Biochemist: Which surface of the target does this binder cover, and what are the two sequences?

The target: MAAEETRRVGTDFEAKHVVVTAGGTREPIDPVRYIGNRSTGKMGFALADAALDRGARVTVIATVTPPRADRYDAVEMVETVSDMRVAVLKACQAADVLLMTAAVSDFRVAKPAEHKMKKQGENLVLELVQNDDFLLELSDDFVKVGFAAETQDLLDNAHKKLVNKRLAMICANDVSAPDAGFAVDTNRITILHASGGQEALPLMSKYAVAHEILDRVVPLL

The starting nanobody: QVQLVESGGGLVQAGGSLRLSCAASGFTFSLYRMAWYRQAPGKEREWVAAIAPNGDYTRYADSVKGRFTISRDNAKNTVYLQMNSLKPEDTAVYYCNVKVLFRGSEPESYWGQGTQVTVSA

Co-folded model of the target and the binder:
Amino acid sequence: MAAEETRRVGTDFEAKHVVVTAGGTREPIDPVRYIGNRSTGKMGFALADAALDRGARVTVIATVTPPRADRYDAVEMVETVSDMRVAVLKACQAADVLLMTAAVSDFRVAKPAEHKMKKQGENLVLELVQNDDFLLELSDDFVKVGFAAETQDLLDNAHKKLVNKRLAMICANDVSAPDAGFAVDTNRITILHASGGQEALPLMSKYAVAHEILDRVVPLL
Amino acid sequence: QVQLVESGGGLVQAGGSLRLSCAASGFTFSLYRMAWYRQAPGKEREWVAAIAPNGDYTRYADSVKGRFTISRDNAKNTVYLQMNSLKPEDTAVYYCNVKVLFRGSEPESYWGQGTQVTVSA
């Protein structure tokens, strides 16, 4: 008989406002189709649940409906990077922590079609343009935690993001491993700190990972 | 109601020092991170420093790191900014800031009236 995971309840996030993004953004091709990243939002929702269990006020900005949306102090459903940018900038005017778990598209379609594009016997070519990195628009007076899902050069790519986006820490996940990824209830991560150093966590539930991350956030608040 | 009152600003020669104070009331001071911001004429308000509720952790903007020290006295509900080795580019109005979460309300950011710091060449 498998043991259920015990909820960890606490008060060390009382009076803190935690903002969590979750899910993959969707950049329209036409009114019906989009380009997006794979993401179920599970890590983000685990972080939101863990923060709530520790007494935080929790705002969730998501592209995927949270299973327990009624628990959180606010839920804002968004679709595109542009929508998420607006929501994040607003929520973070009075935030203590941003947990940026959403899979934010680096690109959008330059000219989305007004009507569903029809098959015309030739290959479809889409012009993609870069999305601006809205994290750089945020103040540095509060804690920003990044997330990276990589298939190659995990630590180098995560380190570049840590530095370039002025994050306090980045949680790097090798999604090529069969026992980890967006669609499962467990996660294998390495945490890279802005202060230096890194730590690899053992495979554990997303809820347990969420608490480990929050333990490392507390000293920075 | 939340109130933040800055003091200690003034005119100082480059290389000099000032100590700013911010008296806080209307919230449980020891529960909240406190911050200093500044705004030079014609520029956007920018973050300068922040201090954790218990004083254990401090953060600084790169432009002031090593010269400015933030501290707090929870018994006096006061946060301080010790500014050493002042430069003309530190000339600004300095604001105290707190983000407060009251039960049943949206989190809000509160500001003092500001105190002017002028650093002459």

Structural biologist: The target is a DNA/pantothenate metabolism flavoprotein C-terminal domain-containing protein from Entotheonella, possibly just one domain of it. The nanobody covers Ala15 to His17, Arg57, Gln93 to Asp96, Ser139 to Phe142 and the end of the chain around Leu220. Numbering runs sequentially along each chain, not by an antibody scheme. Every structure and outcome here is computed, not measured.

Biochemist: Binder Leu101, in CDR3, rests against the target's Ala15 and Arg57. Is L101E likely to hurt the interaction?

Structural biologist: Yes, it is predicted to hurt badly, leaving no reliable binding pose. A glutamate might seem a natural partner for Arg57, but this spot probably needs nonpolar contact, and partly burying a charge is costly.

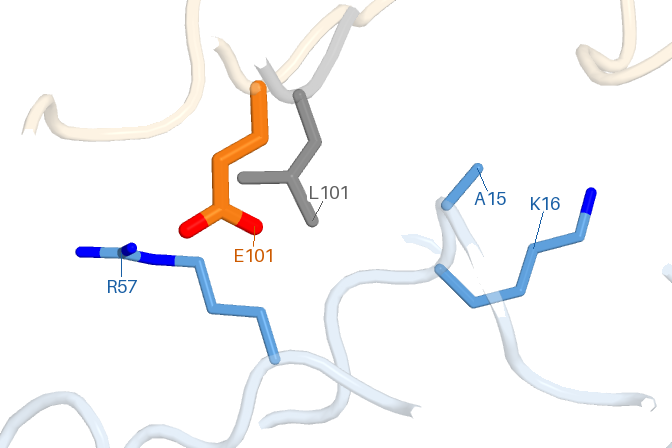
L101E laid onto the earlier pose near target Ala15, Lys16 and Arg57, with the old side chain gray, the new one orange and target residues blue. Throughout, dashed lines are the polar contacts of just the one model drawn; the text goes by what most predictions agree on, which may be fewer bonds.

Biochemist: Pro107, also in CDR3, lies against target His17 and Arg57. Would P107G make a stronger or weaker binder?

Structural biologist: Much weaker, in the prediction, and the complex has no well-defined arrangement. Proline offers a compact packing surface and restrains the backbone, and glycine probably forfeits both benefits.

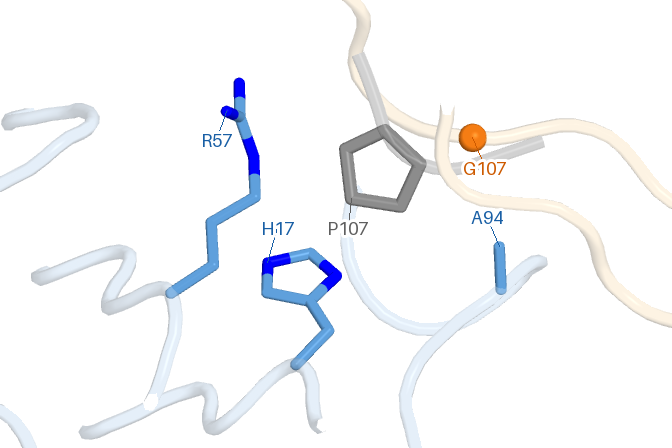
P107G with target His17, Arg57 and Ala94.

Biochemist: Thr58, in the binder's CDR2, has no consistent contact with the target. Rate T58A: helps, hurts or neutral?

Structural biologist: It is predicted to help, and this design becomes the running best. Alanine makes no steady contact either, so the contacts don't explain the gain. Any effect through its neighbours Tyr57 and Arg59 is conjecture.

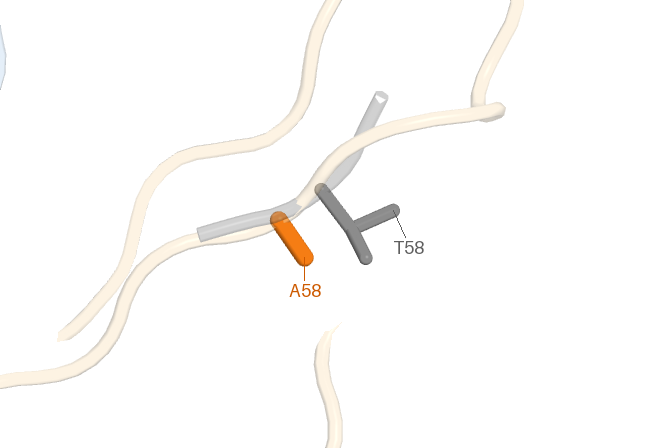
T58A, with no target residue close enough to be drawn.

Biochemist: Arg33, in CDR1, forms a salt bridge with target Asp96, hydrogen-bonds to the backbone of Ala95 and Asp141, and packs against Asp96 and Phe142. How would you describe the impact of R33V?

Structural biologist: Strongly negative, most likely, as the model cannot place the binder with confidence. Valine is short and has neither a charge nor side-chain hydrogen-bond donors, so it presumably cannot replace that network.

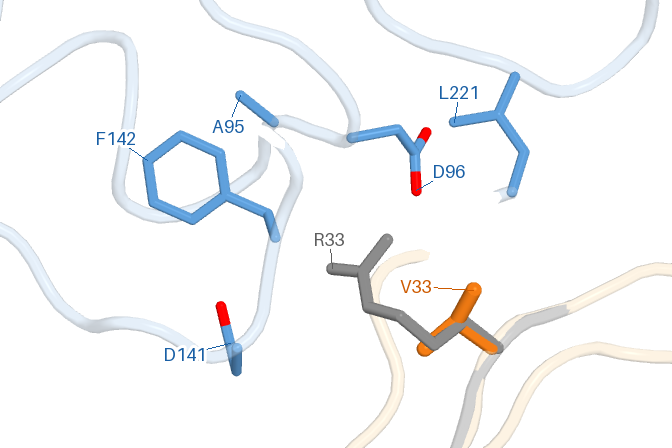
R33V laid onto the earlier pose, with target Ala95, Asp96, Asp141 and Phe142.

Biochemist: Arg59, in CDR2, hydrogen-bonds to the target backbone at Asp140, Asp141 and Phe142, and leans on Phe142. Does R59G disrupt association?

Structural biologist: Yes, severe disruption is predicted, with no dependable pose. Removing the side chain probably costs the binder its hold on this acidic loop, and glycine may also loosen the binder's own backbone.

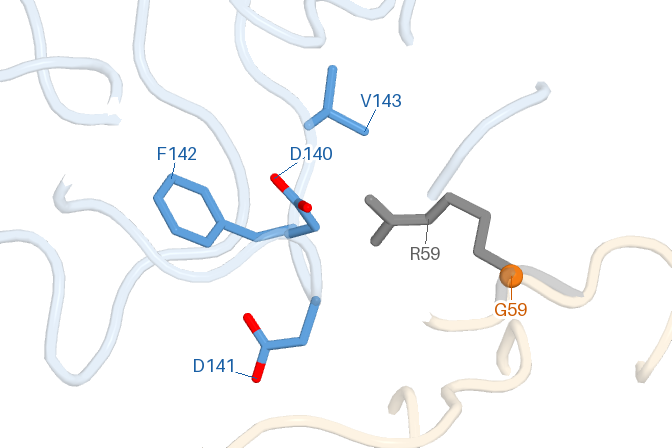
R59G laid onto the earlier pose, with target Asp140, Asp141 and Phe142.

Biochemist: Leu31, in CDR1, makes a backbone hydrogen bond to target Lys16. Imagine a design that differs from the running best only by L31K. How would its affinity compare?

Structural biologist: Its predicted affinity is higher, so L31K joins T58A in the running best. Yet the lysine only grazes Ala15 and Lys16. A charged side chain may suit this position better than a greasy one, but no new contact accounts for the improvement.

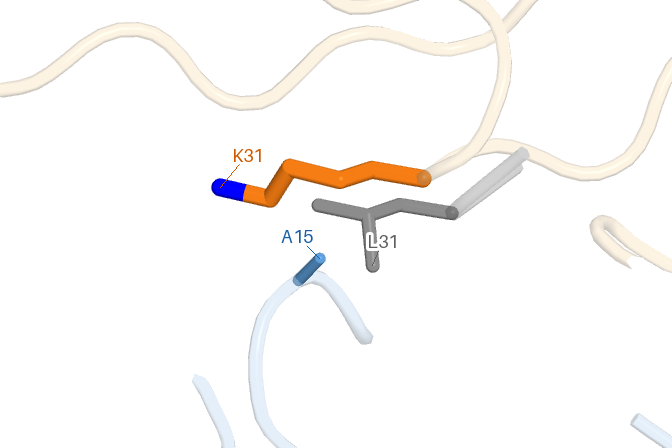
L31K beside target Ala15.

Biochemist: Back to binder Pro107, against target His17 and Arg57. Is P107Q likely to hurt?

Structural biologist: Yes, a large loss is expected, and no convincing pose emerges. Glutamine and glycine differ greatly in size but fare alike, which suggests that proline's particular shape and rigidity matter.

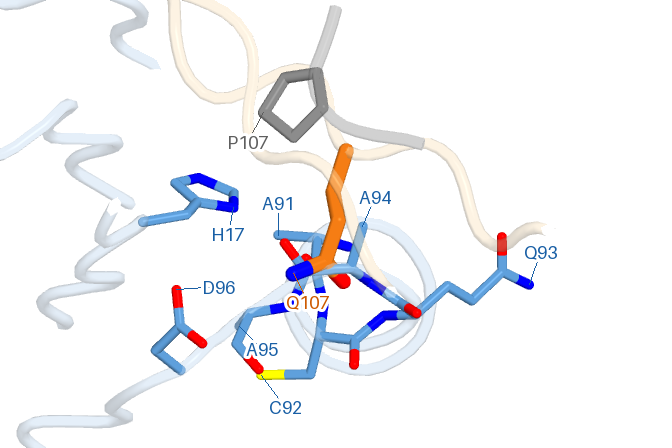
P107Q laid onto the earlier pose, with target His17, Gln93, Ala94 and Asp96.

Biochemist: Tyr32, in CDR1, sits against target Ala15. With Y32R, would you call the binder stronger or weaker?

Structural biologist: Far weaker, by prediction, with its placement on the target uncertain. Alanine offers only a small nonpolar surface, which the tyrosine ring may fit more closely than a flexible, charged arginine can.

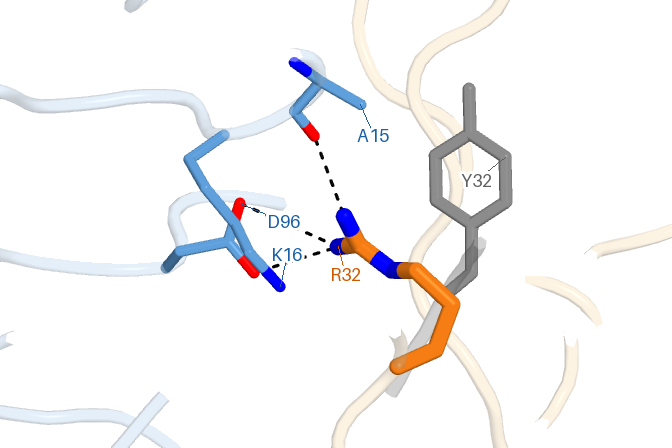
Y32R with target Ala15, Lys16 and Asp96.

Biochemist: Take the same tyrosine against Ala15, and rate Y32W: helps, hurts or neutral?

Structural biologist: It hurts greatly in the model, which again finds no trustworthy pose. An aromatic ring alone appears insufficient. Tyrosine's exact size may matter, for the contact or for shaping CDR1, though one contact hardly explains so large a loss.

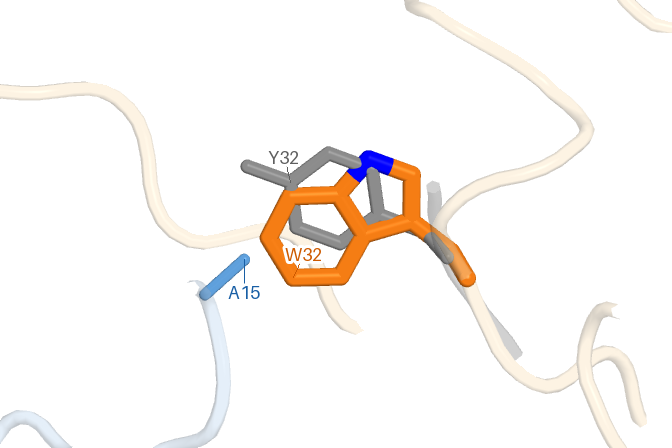
Y32W beside target Ala15.

Biochemist: Pro53, in CDR2, just brushes target Lys16 and Leu221. What impact would P53S have on binding?

Structural biologist: Positive, most likely, and it enters the running best alongside L31K and T58A. Ser53 forms a backbone-to-backbone hydrogen bond with Leu221 and a further hydrogen bond to that residue's backbone. Proline lacks a backbone NH, so replacing it plausibly frees a donor. Elsewhere, binder Lys31 gains packing on Ala15 and a backbone hydrogen bond to Lys16, and Arg33 gains packing on Phe142, while Leu101 loses contact with Lys16 and His17.

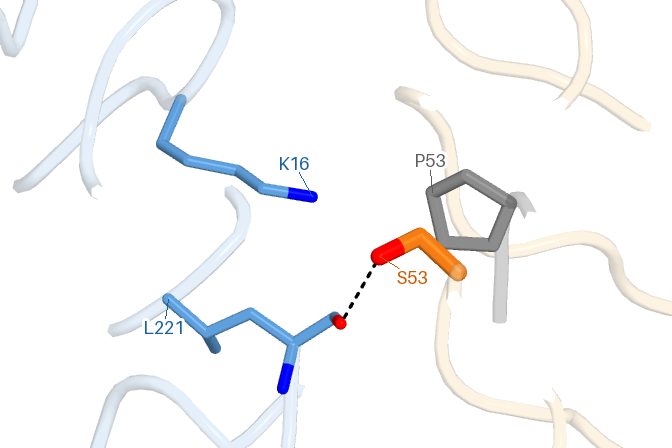
P53S with target Lys16 and Leu221.

Biochemist: Tyr57, in the binder's CDR2, lies on target Leu220. Does Y57L disrupt association?

Structural biologist: Yes, the computed association is much poorer. Leucine still reaches Leu220 and adds Pro219, and binder Tyr37 gains a hydrogen bond to target Ser139, but Arg33 loses a salt bridge it makes with Asp141 in the running best. Perhaps the broad ring holds the binder at a better angle. The contacts explain the size of the drop only in part.

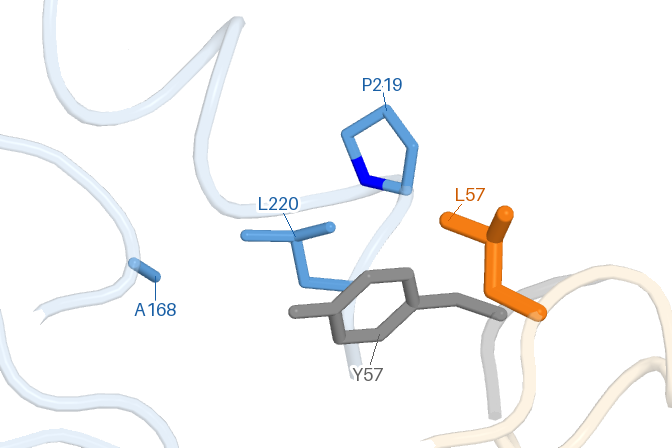
Y57L with target Ala168, Pro219 and Leu220.

Biochemist: Glu106, in CDR3, forms a salt bridge with target Arg57. Imagine the running best with only E106D added. How would its affinity compare?

Structural biologist: Predicted affinity is roughly unchanged, so the running best keeps glutamate. Aspartate makes the same salt bridge, suggesting that the pairing tolerates a shorter side chain carrying the same charge.

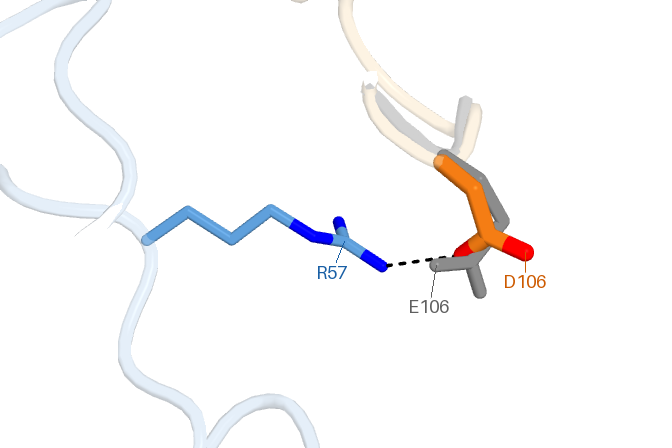
E106D beside target Arg57.

Biochemist: Binder Arg33 now pairs with both Asp96 and Asp141 of the target, bonds to the backbone of Ala95 and Asp141, and packs on Asp96 and Phe142. Is R33K likely to hurt?

Structural biologist: Yes, it is predicted to weaken binding. Lysine retains only the hydrogen bond to the Asp141 backbone, while binder Lys99 picks up one to the backbone of target Gln93. Positive charge alone seems inadequate: arginine's flat guanidinium group can engage several partners in a way that a single amino group apparently cannot here.

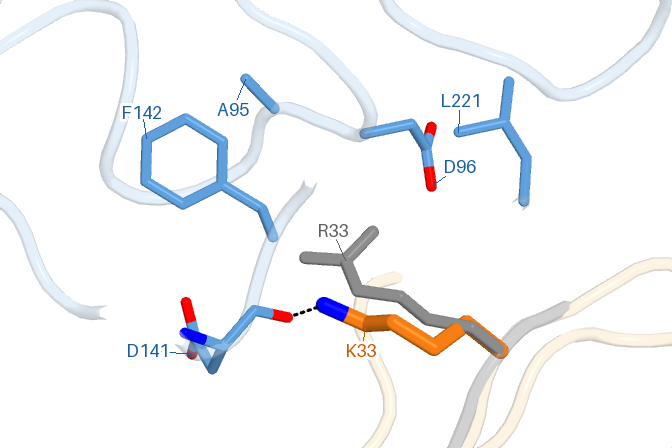
R33K with target Ala95, Asp96, Asp141 and Phe142.

Biochemist: And R33S, replacing that same arginine between Asp96 and Asp141: stronger or weaker?

Structural biologist: Weaker, according to the model. Serine makes only glancing contact with target Lys16, Asp96 and Leu221, and is probably too short to rebuild the network. It loses less than valine did in an earlier background, which the contacts don't explain.

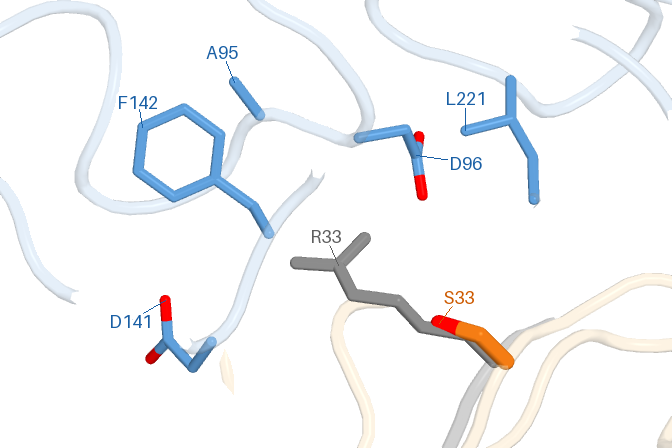
R33S with target Asp96, Asp141, Phe142 and Leu221.

Biochemist: Glu108, in CDR3, only skims target Ala94. Does E108A help, hurt or stay neutral?

Structural biologist: It is neutral in the prediction and is not carried forward. Alanine skims Ala94 just as lightly, so this side chain probably contributes little to the interface.

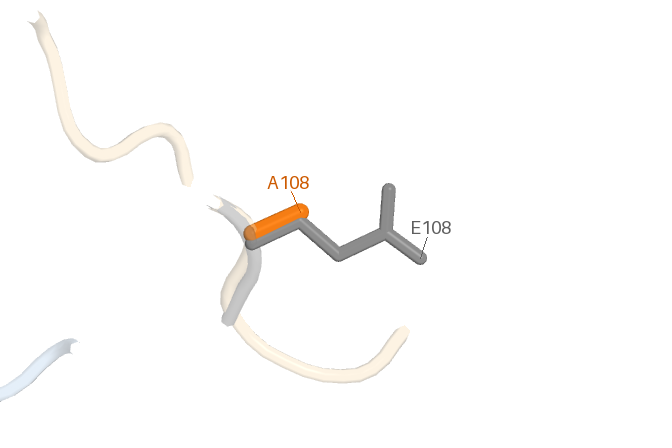
E108A, with no target residue near enough to be drawn.

Biochemist: Binder Ser53 has its hydrogen bonds to the backbone of target Leu221. How would you describe the impact of S53D?

Structural biologist: Negligible, most likely, so serine stays. Aspartate keeps the backbone-to-backbone bond, loses the other hydrogen bond and gains a salt bridge with target Lys16. Those changes may cancel, and the shared backbone bond fits the idea that removing proline is what counts.

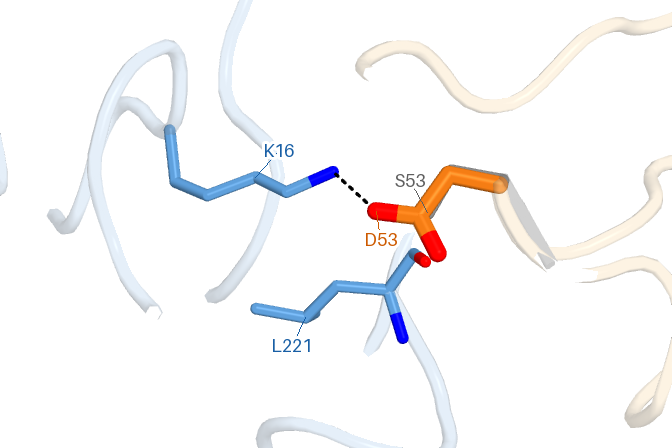
S53D with target Lys16 and Leu221.

Biochemist: Consider binder Arg33, with its salt bridges to target Asp96 and Asp141 and its contacts with Ala95 and Phe142. Does R33D disrupt association?

Structural biologist: Yes, drastically in the prediction, with no credible pose remaining. Besides giving up arginine's bonds, the substitution would put a negative charge near two target aspartates, which probably repel it.

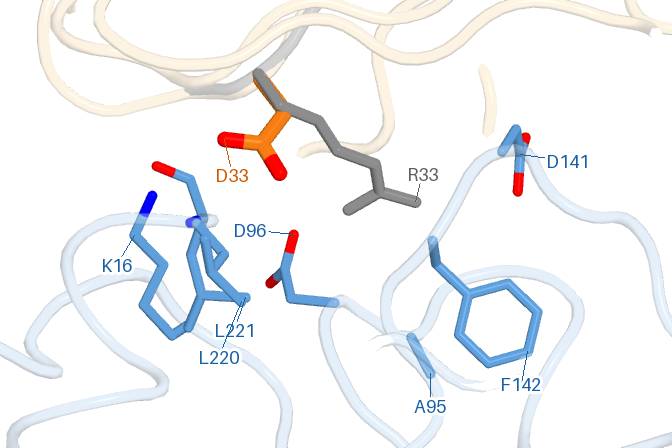
R33D laid onto the earlier pose, with target Ala95, Asp96, Asp141 and Phe142.

Biochemist: Which design comes out best overall?

Structural biologist: The one carrying L31K/P53S/T58A. It is predicted to bind far better than the starting nanobody, and its interface is modelled with confidence.

Its sequence is: QVQLVESGGGLVQAGGSLRLSCAASGFTFSKYRMAWYRQAPGKEREWVAAIASNGDYARYADSVKGRFTISRDNAKNTVYLQMNSLKPEDTAVYYCNVKVLFRGSEPESYWGQGTQVTVSA

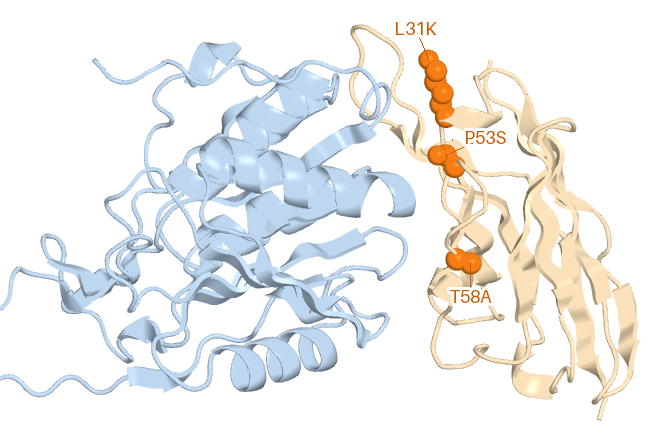
The final complex, with the target pale blue, the binder pale orange and the side chains that differ from the start as orange spheres.

Biochemist: So what does this target want from a binder?

Structural biologist: The predictions favor arginine at binder positions 33 and 59, one bridging target Asp96 and Asp141 and the other holding the loop from Asp140 to Phe142. Binder Tyr37, Trp47 and Lys99 also meet that acidic loop, though their importance is untested. Around target Ala15, His17 and Arg57, the predictions favor binder Tyr32, Leu101 and Pro107 for close packing, with either acidic side chain at 106 to pair with Arg57.

At the end of the target chain, they favor binder Tyr57 on Leu220 and a residue at 53, serine or aspartate, whose backbone can bond to Leu221. Lys31 and Ala58 are preferred for less clear reasons, and position 108 accepts alanine as readily as glutamate.

They argue against proline at 53, an acid at 33 or 101, glycine at 59, and either replacement tried for Pro107. Even seemingly mild substitutions deserve caution, since R33K, Y32W and Y57L all lower predicted binding.